Designing a minibinder against a histidine kinase domain from Anaerolineae

The target was a signal transduction histidine kinase dimerisation/phosphoacceptor domain-containing protein from Anaerolineae.

Target sequence: MSTADLPVHVKNIKKSLEAVWPSIRKAGSDEQRQLLGAMYDSLTLAERLYYEIPQGGEAVWNQWRHDVIRPLSLCINSAELLLTDTESPLNAEQRDYLDSVYNEAMQLSTLIDDIHAQSV

Starting binder sequence: FSIQTPREIEIVRAMLRGKAKKEDARSFLRKLVDEGDISEAEAERAAGMTPDELKDWMHAFLRRLIRQ

A model of the two together, with the target as the first chain:
Amino acid sequence: MSTADLPVHVKNIKKSLEAVWPSIRKAGSDEQRQLLGAMYDSLTLAERLYYEIPQGGEAVWNQWRHDVIRPLSLCINSAELLLTDTESPLNAEQRDYLDSVYNEAMQLSTLIDDIHAQSV
Amino acid sequence: FSIQTPREIEIVRAMLRGKAKKEDARSFLRKLVDEGDISEAEAERAAGMTPDELKDWMHAFLRRLIRQ
Repeated sequence: MSTADLPVHVKNIKKSLEAVWPSIRKAGSDEQRQLLGAMYDSLTLAERLYYEIPQGGEAVWNQWRHDVIRPLSLCINSAELLLTDTESPLNAEQRDYLDSVYNEAMQLSTLIDDIHAQSV
Repeated sequence: FSIQTPREIEIVRAMLRGKAKKEDARSFLRKLVDEGDISEAEAERAAGMTPDELKDWMHAFLRRLIRQ
């Protein structure tokens, strides 16, 4: 599995967030807008880290892993909160985009762990 | 907020949907205590909840953490 795949997953997550954002910004709840904004902003702030796999010992790797996994955990948890919201339920198209966010973030998390295992 | 393993992410998903097994929920609550996210007393209260109550508890917990 190639490390070049990390940025592709990040781009796919961001594209799904961008696709769902107009309808939520226009007609969504304040919480929905806050969650989507946090997901997008956290990925944007960390984006460079997905391009630059660290060299160094176990401590350098662990710090990098924490920094790149944290926005993915936010995306996974926030997507699940949105998918289970009964007060402002998503339509089918919105759910499809957030399912994609969930699945891409899970795949990316797995890929990151696989990269470390290959380097050991 | 701690980093979740794939297994822990599935437990959280099940909890948010009211479908988590009791032993899985207790395991995740223990992790939260060990990492200082909740007290022992809060974990004991949550461990005694029905699946629907725990679902609502988990929704509130995550909303609190995401807003931090």

All structures and binding outcomes here were computational predictions, and none was measured experimentally.

Trial 1. R63H, in the binder's fourth helix, was predicted to bind worse than the starting design. Arginine had lain against target E31 and formed a salt bridge with it, while the histidine variant could not be placed reliably. A shorter, stiffer side chain may have suited this spot poorly. The edit was dropped.

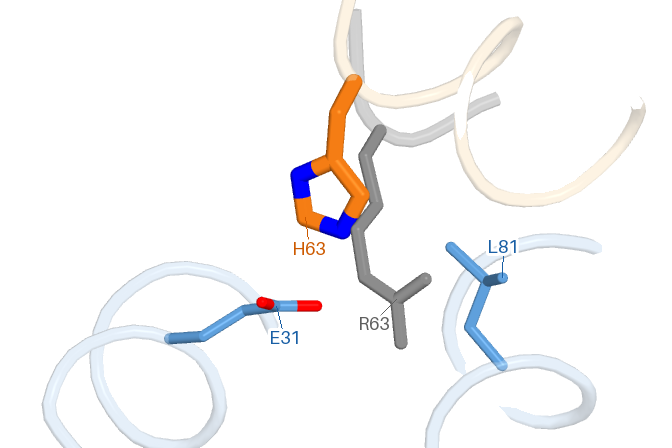
R63H laid onto the earlier design's pose near target E31 and L81, with the old side chain gray, the new one orange and target residues blue. Only one of the repeated predictions is pictured each time, with dashes for its possible hydrogen bonds; the text goes by what most predictions agree on, which may be fewer bonds.

Trial 2. I9F, in the binder's first helix, was predicted to bind much more tightly. Isoleucine had rested against target I76 and M106, and phenylalanine kept those contacts while also reaching S73. Its broad ring probably covered this largely nonpolar patch more fully. This became the best design so far.

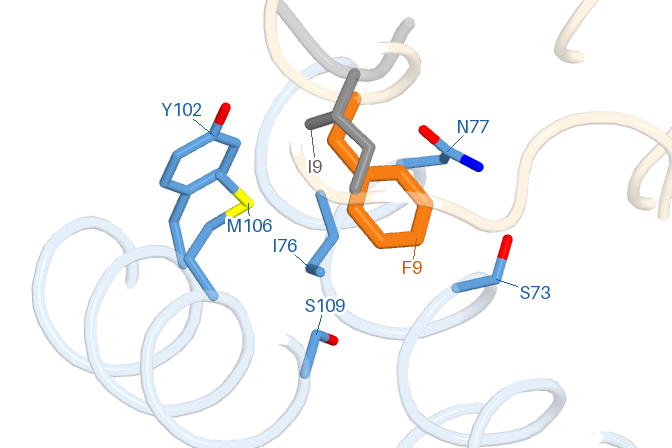
I9F beside target S73, I76 and M106.

Trial 3. F9L with R13Q was predicted to bind far worse, and no dependable placement emerged. The edits removed the ring from target I76 and M106, along with an arginine that had touched Y102 and paired with the negative charge of E80. Either loss could have been responsible, and neither edit was kept.

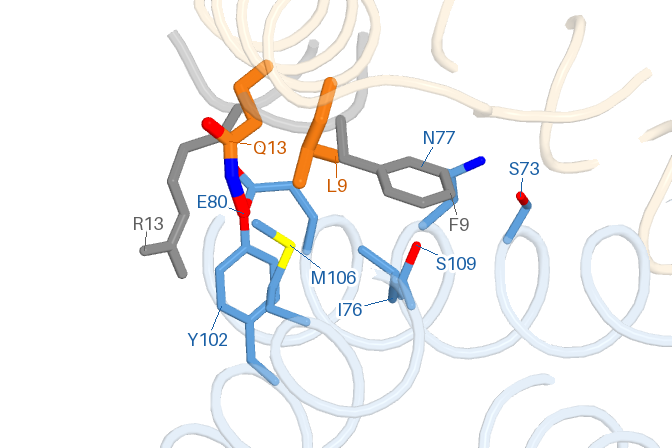
F9L and R13Q near target I76, E80, Y102 and M106.

Trial 4. F9Y with L16A was predicted to bind more weakly and was discarded. Tyrosine met the same target residues as phenylalanine, but alanine only grazed E80 and T84, whereas leucine had sat against E80. The cost could have come from the smaller side chain at 16 or from bringing a hydroxyl to a nonpolar patch.

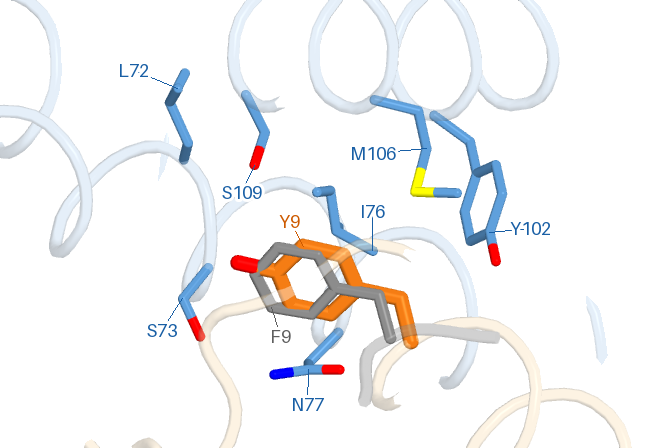
F9Y beside target S73, I76 and M106.

Trial 5. R13K with L62K, the latter in the fourth helix, was predicted to bind much worse. Binder K13 lost arginine's contacts with target E80 and Y102, lying instead against T84 and near the positive R95. Binder K62 kept leucine's contacts with N77 and L81, adding a hydrogen bond to N77 and a salt bridge to E80. However, the binder moved and F9 left its patch, which the new polar bonds apparently could not offset. Both edits were dropped.

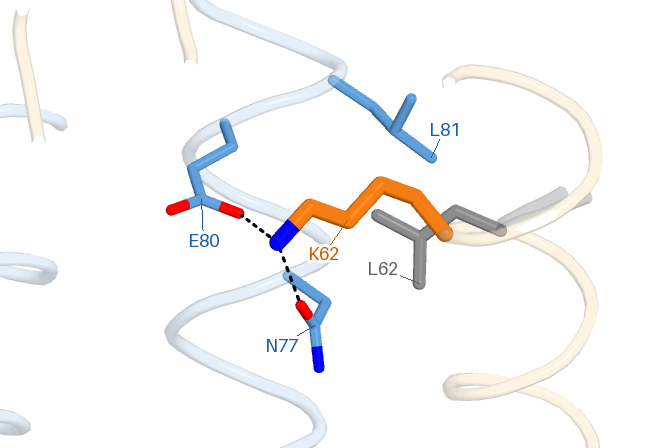
L62K beside target N77, E80 and L81.

Trial 6. E23D, in the binder's second helix, left predicted binding about the same. Neither side chain made lasting contact with the target, so shortening the acid presumably mattered little. The edit was not adopted.

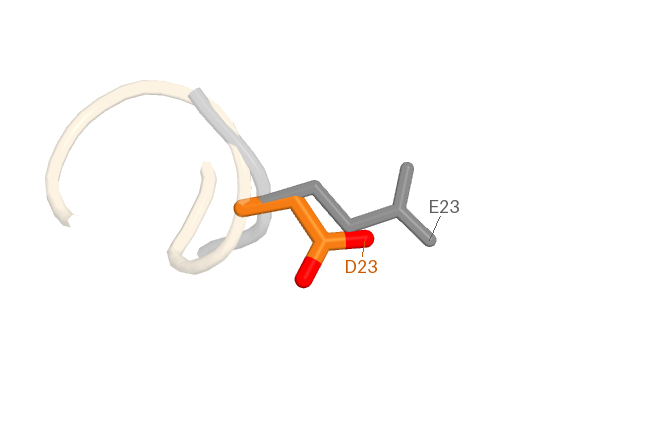
E23D, with no target residue close enough to be drawn.

Trial 7. F1M, in the binder's opening loop, was predicted to bind about as well as the best design so far. Phenylalanine had leaned on target S73, while methionine only brushed N77, and binder Q4 gained a hydrogen bond to N77. The terminal ring seemed dispensable, but F1 stayed.

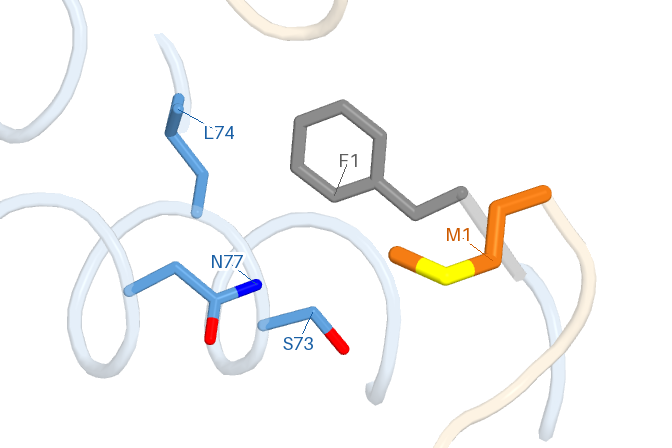
F1M near target S73, L74 and N77.

Trial 8. L62K alone was predicted to bind far more weakly and was rejected. Leucine had nestled against target N77 and L81, whereas the lysine variant had no reliable bound position. This edit was thus harmful without R13K, plausibly because it put a long, charged chain where a compact nonpolar one had fitted.

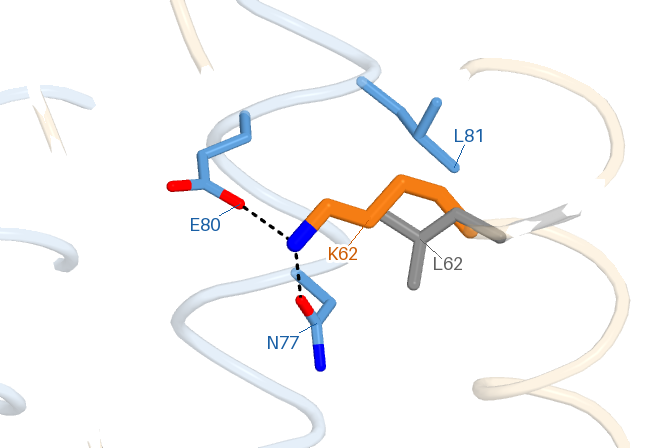
L62K near target N77, E80 and L81.

Trial 9. R17S, in the first helix, was predicted to bind much worse. Arginine had formed a salt bridge with target E80 and touched T84, but serine scarcely reached T84. Binder R13 also lost its bridge to E80 and lay near the positive R95, suggesting that the arginines worked together around E80. R17 was retained.

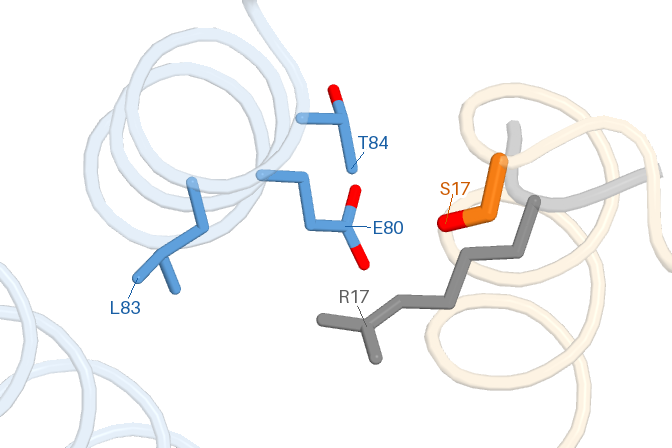
R17S near target E80, L83 and T84.

Trial 10. F1M with F9R was predicted to bind far worse, with no trustworthy placement, and was discarded. Since F1M alone had made little difference, F9R was the likelier cause. It replaced the ring against target S73, I76 and M106 with a charged group that would be costly to bury there.

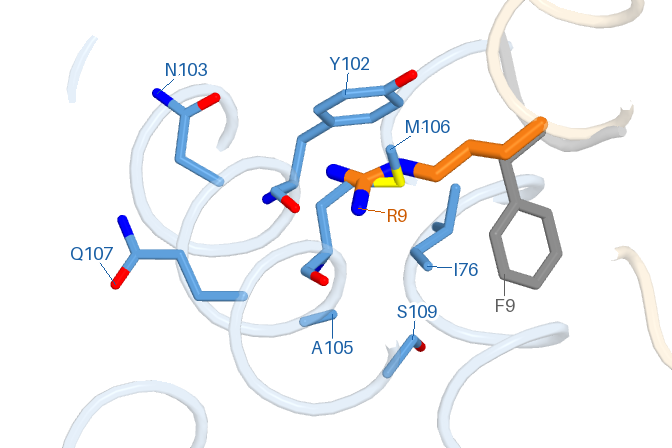
F9R laid onto the earlier design's pose near target I76, Y102 and M106.

Trial 11. E10R with R63K was predicted to bind better. In the first helix, binder E10 had only skimmed target Y102 and M106, while arginine settled against M106, perhaps through its long hydrocarbon stem. Binder K63 preserved the salt bridge to E31 and also touched L81. The gain could not be assigned to either edit, and both entered the best design so far.

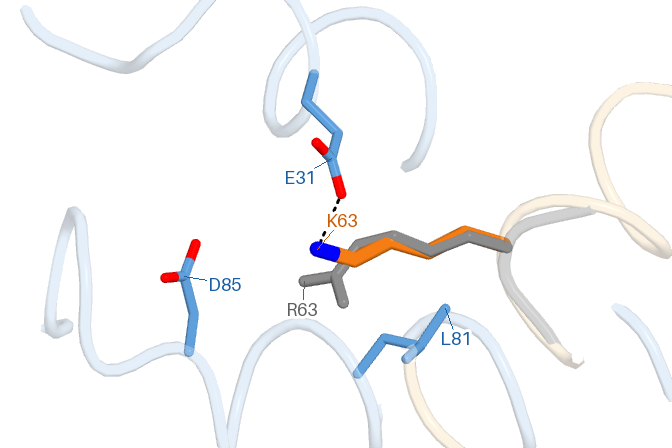
R63K beside target E31, L81 and D85.

Trial 12. Q4N with I66A changed predicted binding little. In the opening loop, asparagine preserved a backbone hydrogen bond with target R65. In the fourth helix, isoleucine had rested on target L35 and L74, while alanine hardly met L35. That nonpolar contact may have contributed little, unless Q4N masked its loss. Neither edit was carried forward.

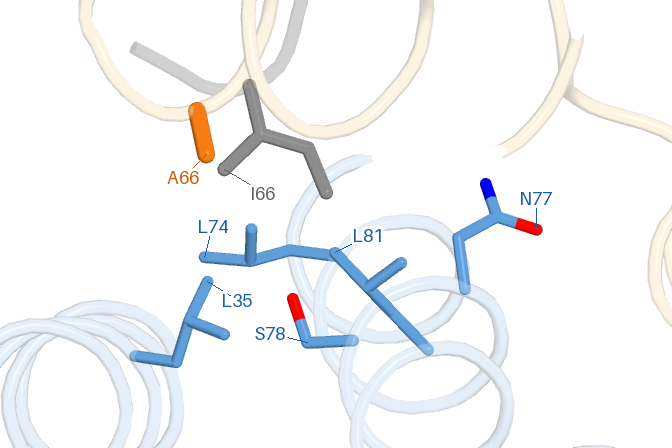
I66A near target L35, L74 and S78.

Trial 13. I3G, in the opening loop, was predicted to bind more weakly. Isoleucine had touched target N77 and made a backbone hydrogen bond with S73, whereas glycine lay only loosely by I69, R70 and S73. Binder Q4 traded its bond with R65 for bonds with S73 and N77. Glycine may have made the loop too flexible, and I3 stayed.

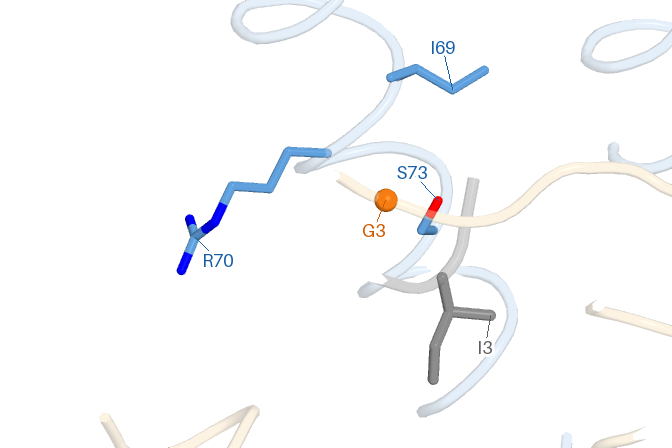
I3G near target I69, R70 and S73, with the old binder laid onto the new pose.

Trial 14. R13M was predicted to bind far worse and was dropped. Methionine still touched target E80 and Y102 and added L83, but it could not form a salt bridge, and binder R17 lost its own bridge to E80. As with R17S, removing either arginine undid the other's pairing. Nonpolar contact seemed a poor substitute for charge here.

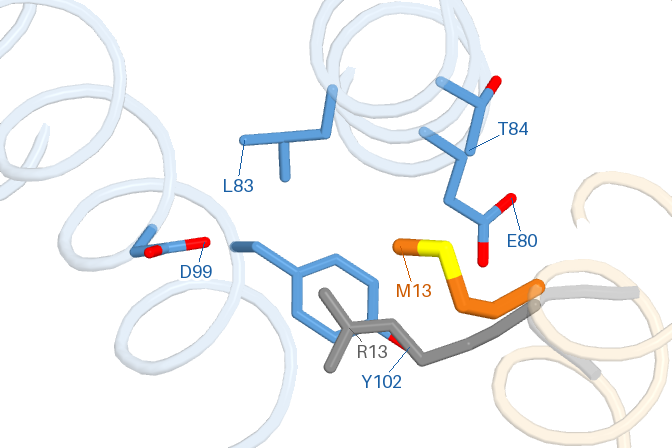
R13M beside target E80, L83 and Y102.

Trial 15. K21S, in a binder loop, was predicted to bind about equally well. Neither lysine nor serine consistently reached the target, which probably explained why the lost charge mattered little. The edit was not kept.

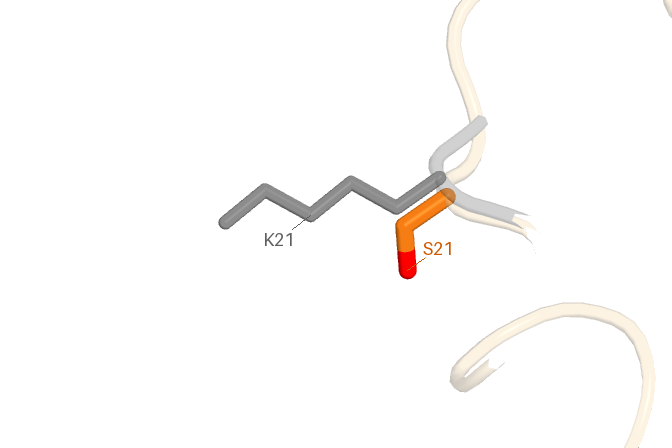
K21S, with no target residue near enough to be drawn.

Trial 16. K63M left predicted binding essentially unchanged and was not adopted. Methionine lay against target E31 and L35, giving up lysine's salt bridge to E31 and its contact with L81. Binder R67 now paired with E31, and H59 switched its hydrogen bond from T84 to E31. These neighbours may have compensated, so a long, flexible side chain at 63 seemed sufficient without a charge.

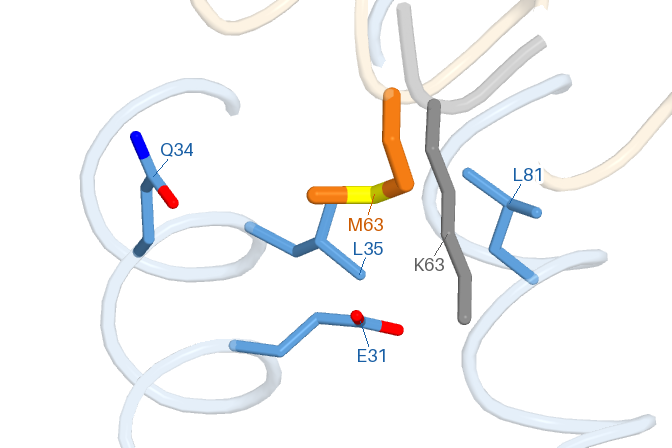
K63M beside target E31, Q34, L35 and L81.

Trial 17. L62W was predicted to bind much more weakly and was rejected. Tryptophan touched target N77 and L81 just as leucine had, while binder I3 lost its backbone hydrogen bond with S73. The contacts did not clearly explain so large a drop, though the bulky ring may have crowded the interface.

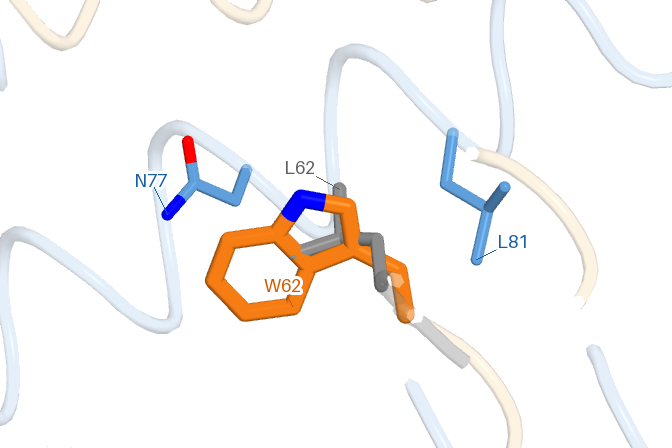
L62W beside target N77 and L81.

Trial 18. R10H with R13I was predicted to bind far worse, and the complex could not be modelled with confidence. Binder R10 had touched target M106, and R13 had met Y102 and paired with E80. Losing R13 was a plausible cause given R13M, although R10H was never tested alone. Both edits were dropped.

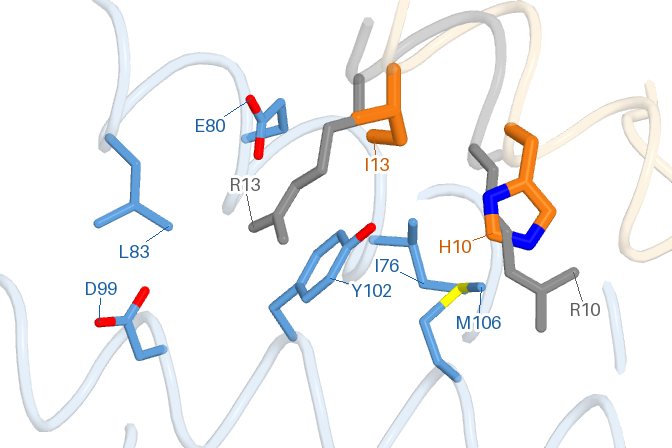
R10H and R13I near target E80, Y102 and M106.

Trial 19. L62Y with K63F was predicted to bind much worse and gave no reliable arrangement. Rings replaced the leucine against target N77 and L81 and the lysine paired with E31. The result echoed L62W and R63H, suggesting that rings fitted poorly at these positions, but the effects could not be separated. Neither edit was kept.

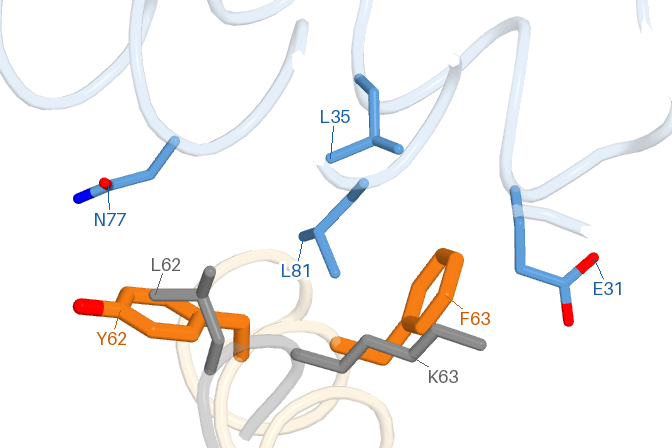
L62Y and K63F near target E31, L35, N77 and L81.

The best design overall came from trial 11. It carried I9F, E10R and R63K and was predicted to bind much more tightly than the starting design.

Final binder sequence: FSIQTPREFRIVRAMLRGKAKKEDARSFLRKLVDEGDISEAEAERAAGMTPDELKDWMHAFLKRLIRQ

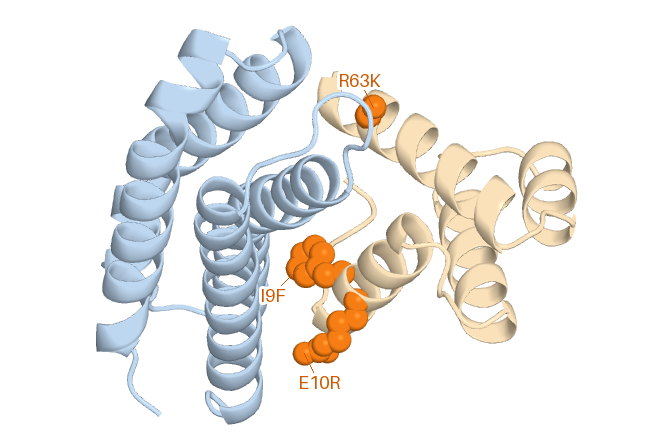
The whole final complex, with the target pale blue, the binder pale orange and side chains that differ from the start as orange spheres.

The predictions favored a binder whose first and fourth helices carried the interface. The first needed phenylalanine at 9, over target S73, I76 and M106, and arginines at both 13 and 17, paired with target E80. Phenylalanine was predicted to bind far better than isoleucine, and every variant that replaced it or either arginine fared worse, though often alongside another edit. The fourth helix did best with a compact, nonpolar leucine at 62, against target N77 and L81, and a long, flexible side chain at 63, near target E31. R10 and K63 were favored as a pair, and isoleucine at 3 appeared to steady the opening loop.

The modelled interface tolerated the changes tried at binder positions 1, 21 and 23, and at 4 and 66 together. The changes to avoid, by these predictions, were charge at 9, charge or bulk at 62, rings at 63, glycine at 3, and loss of either arginine beside target E80.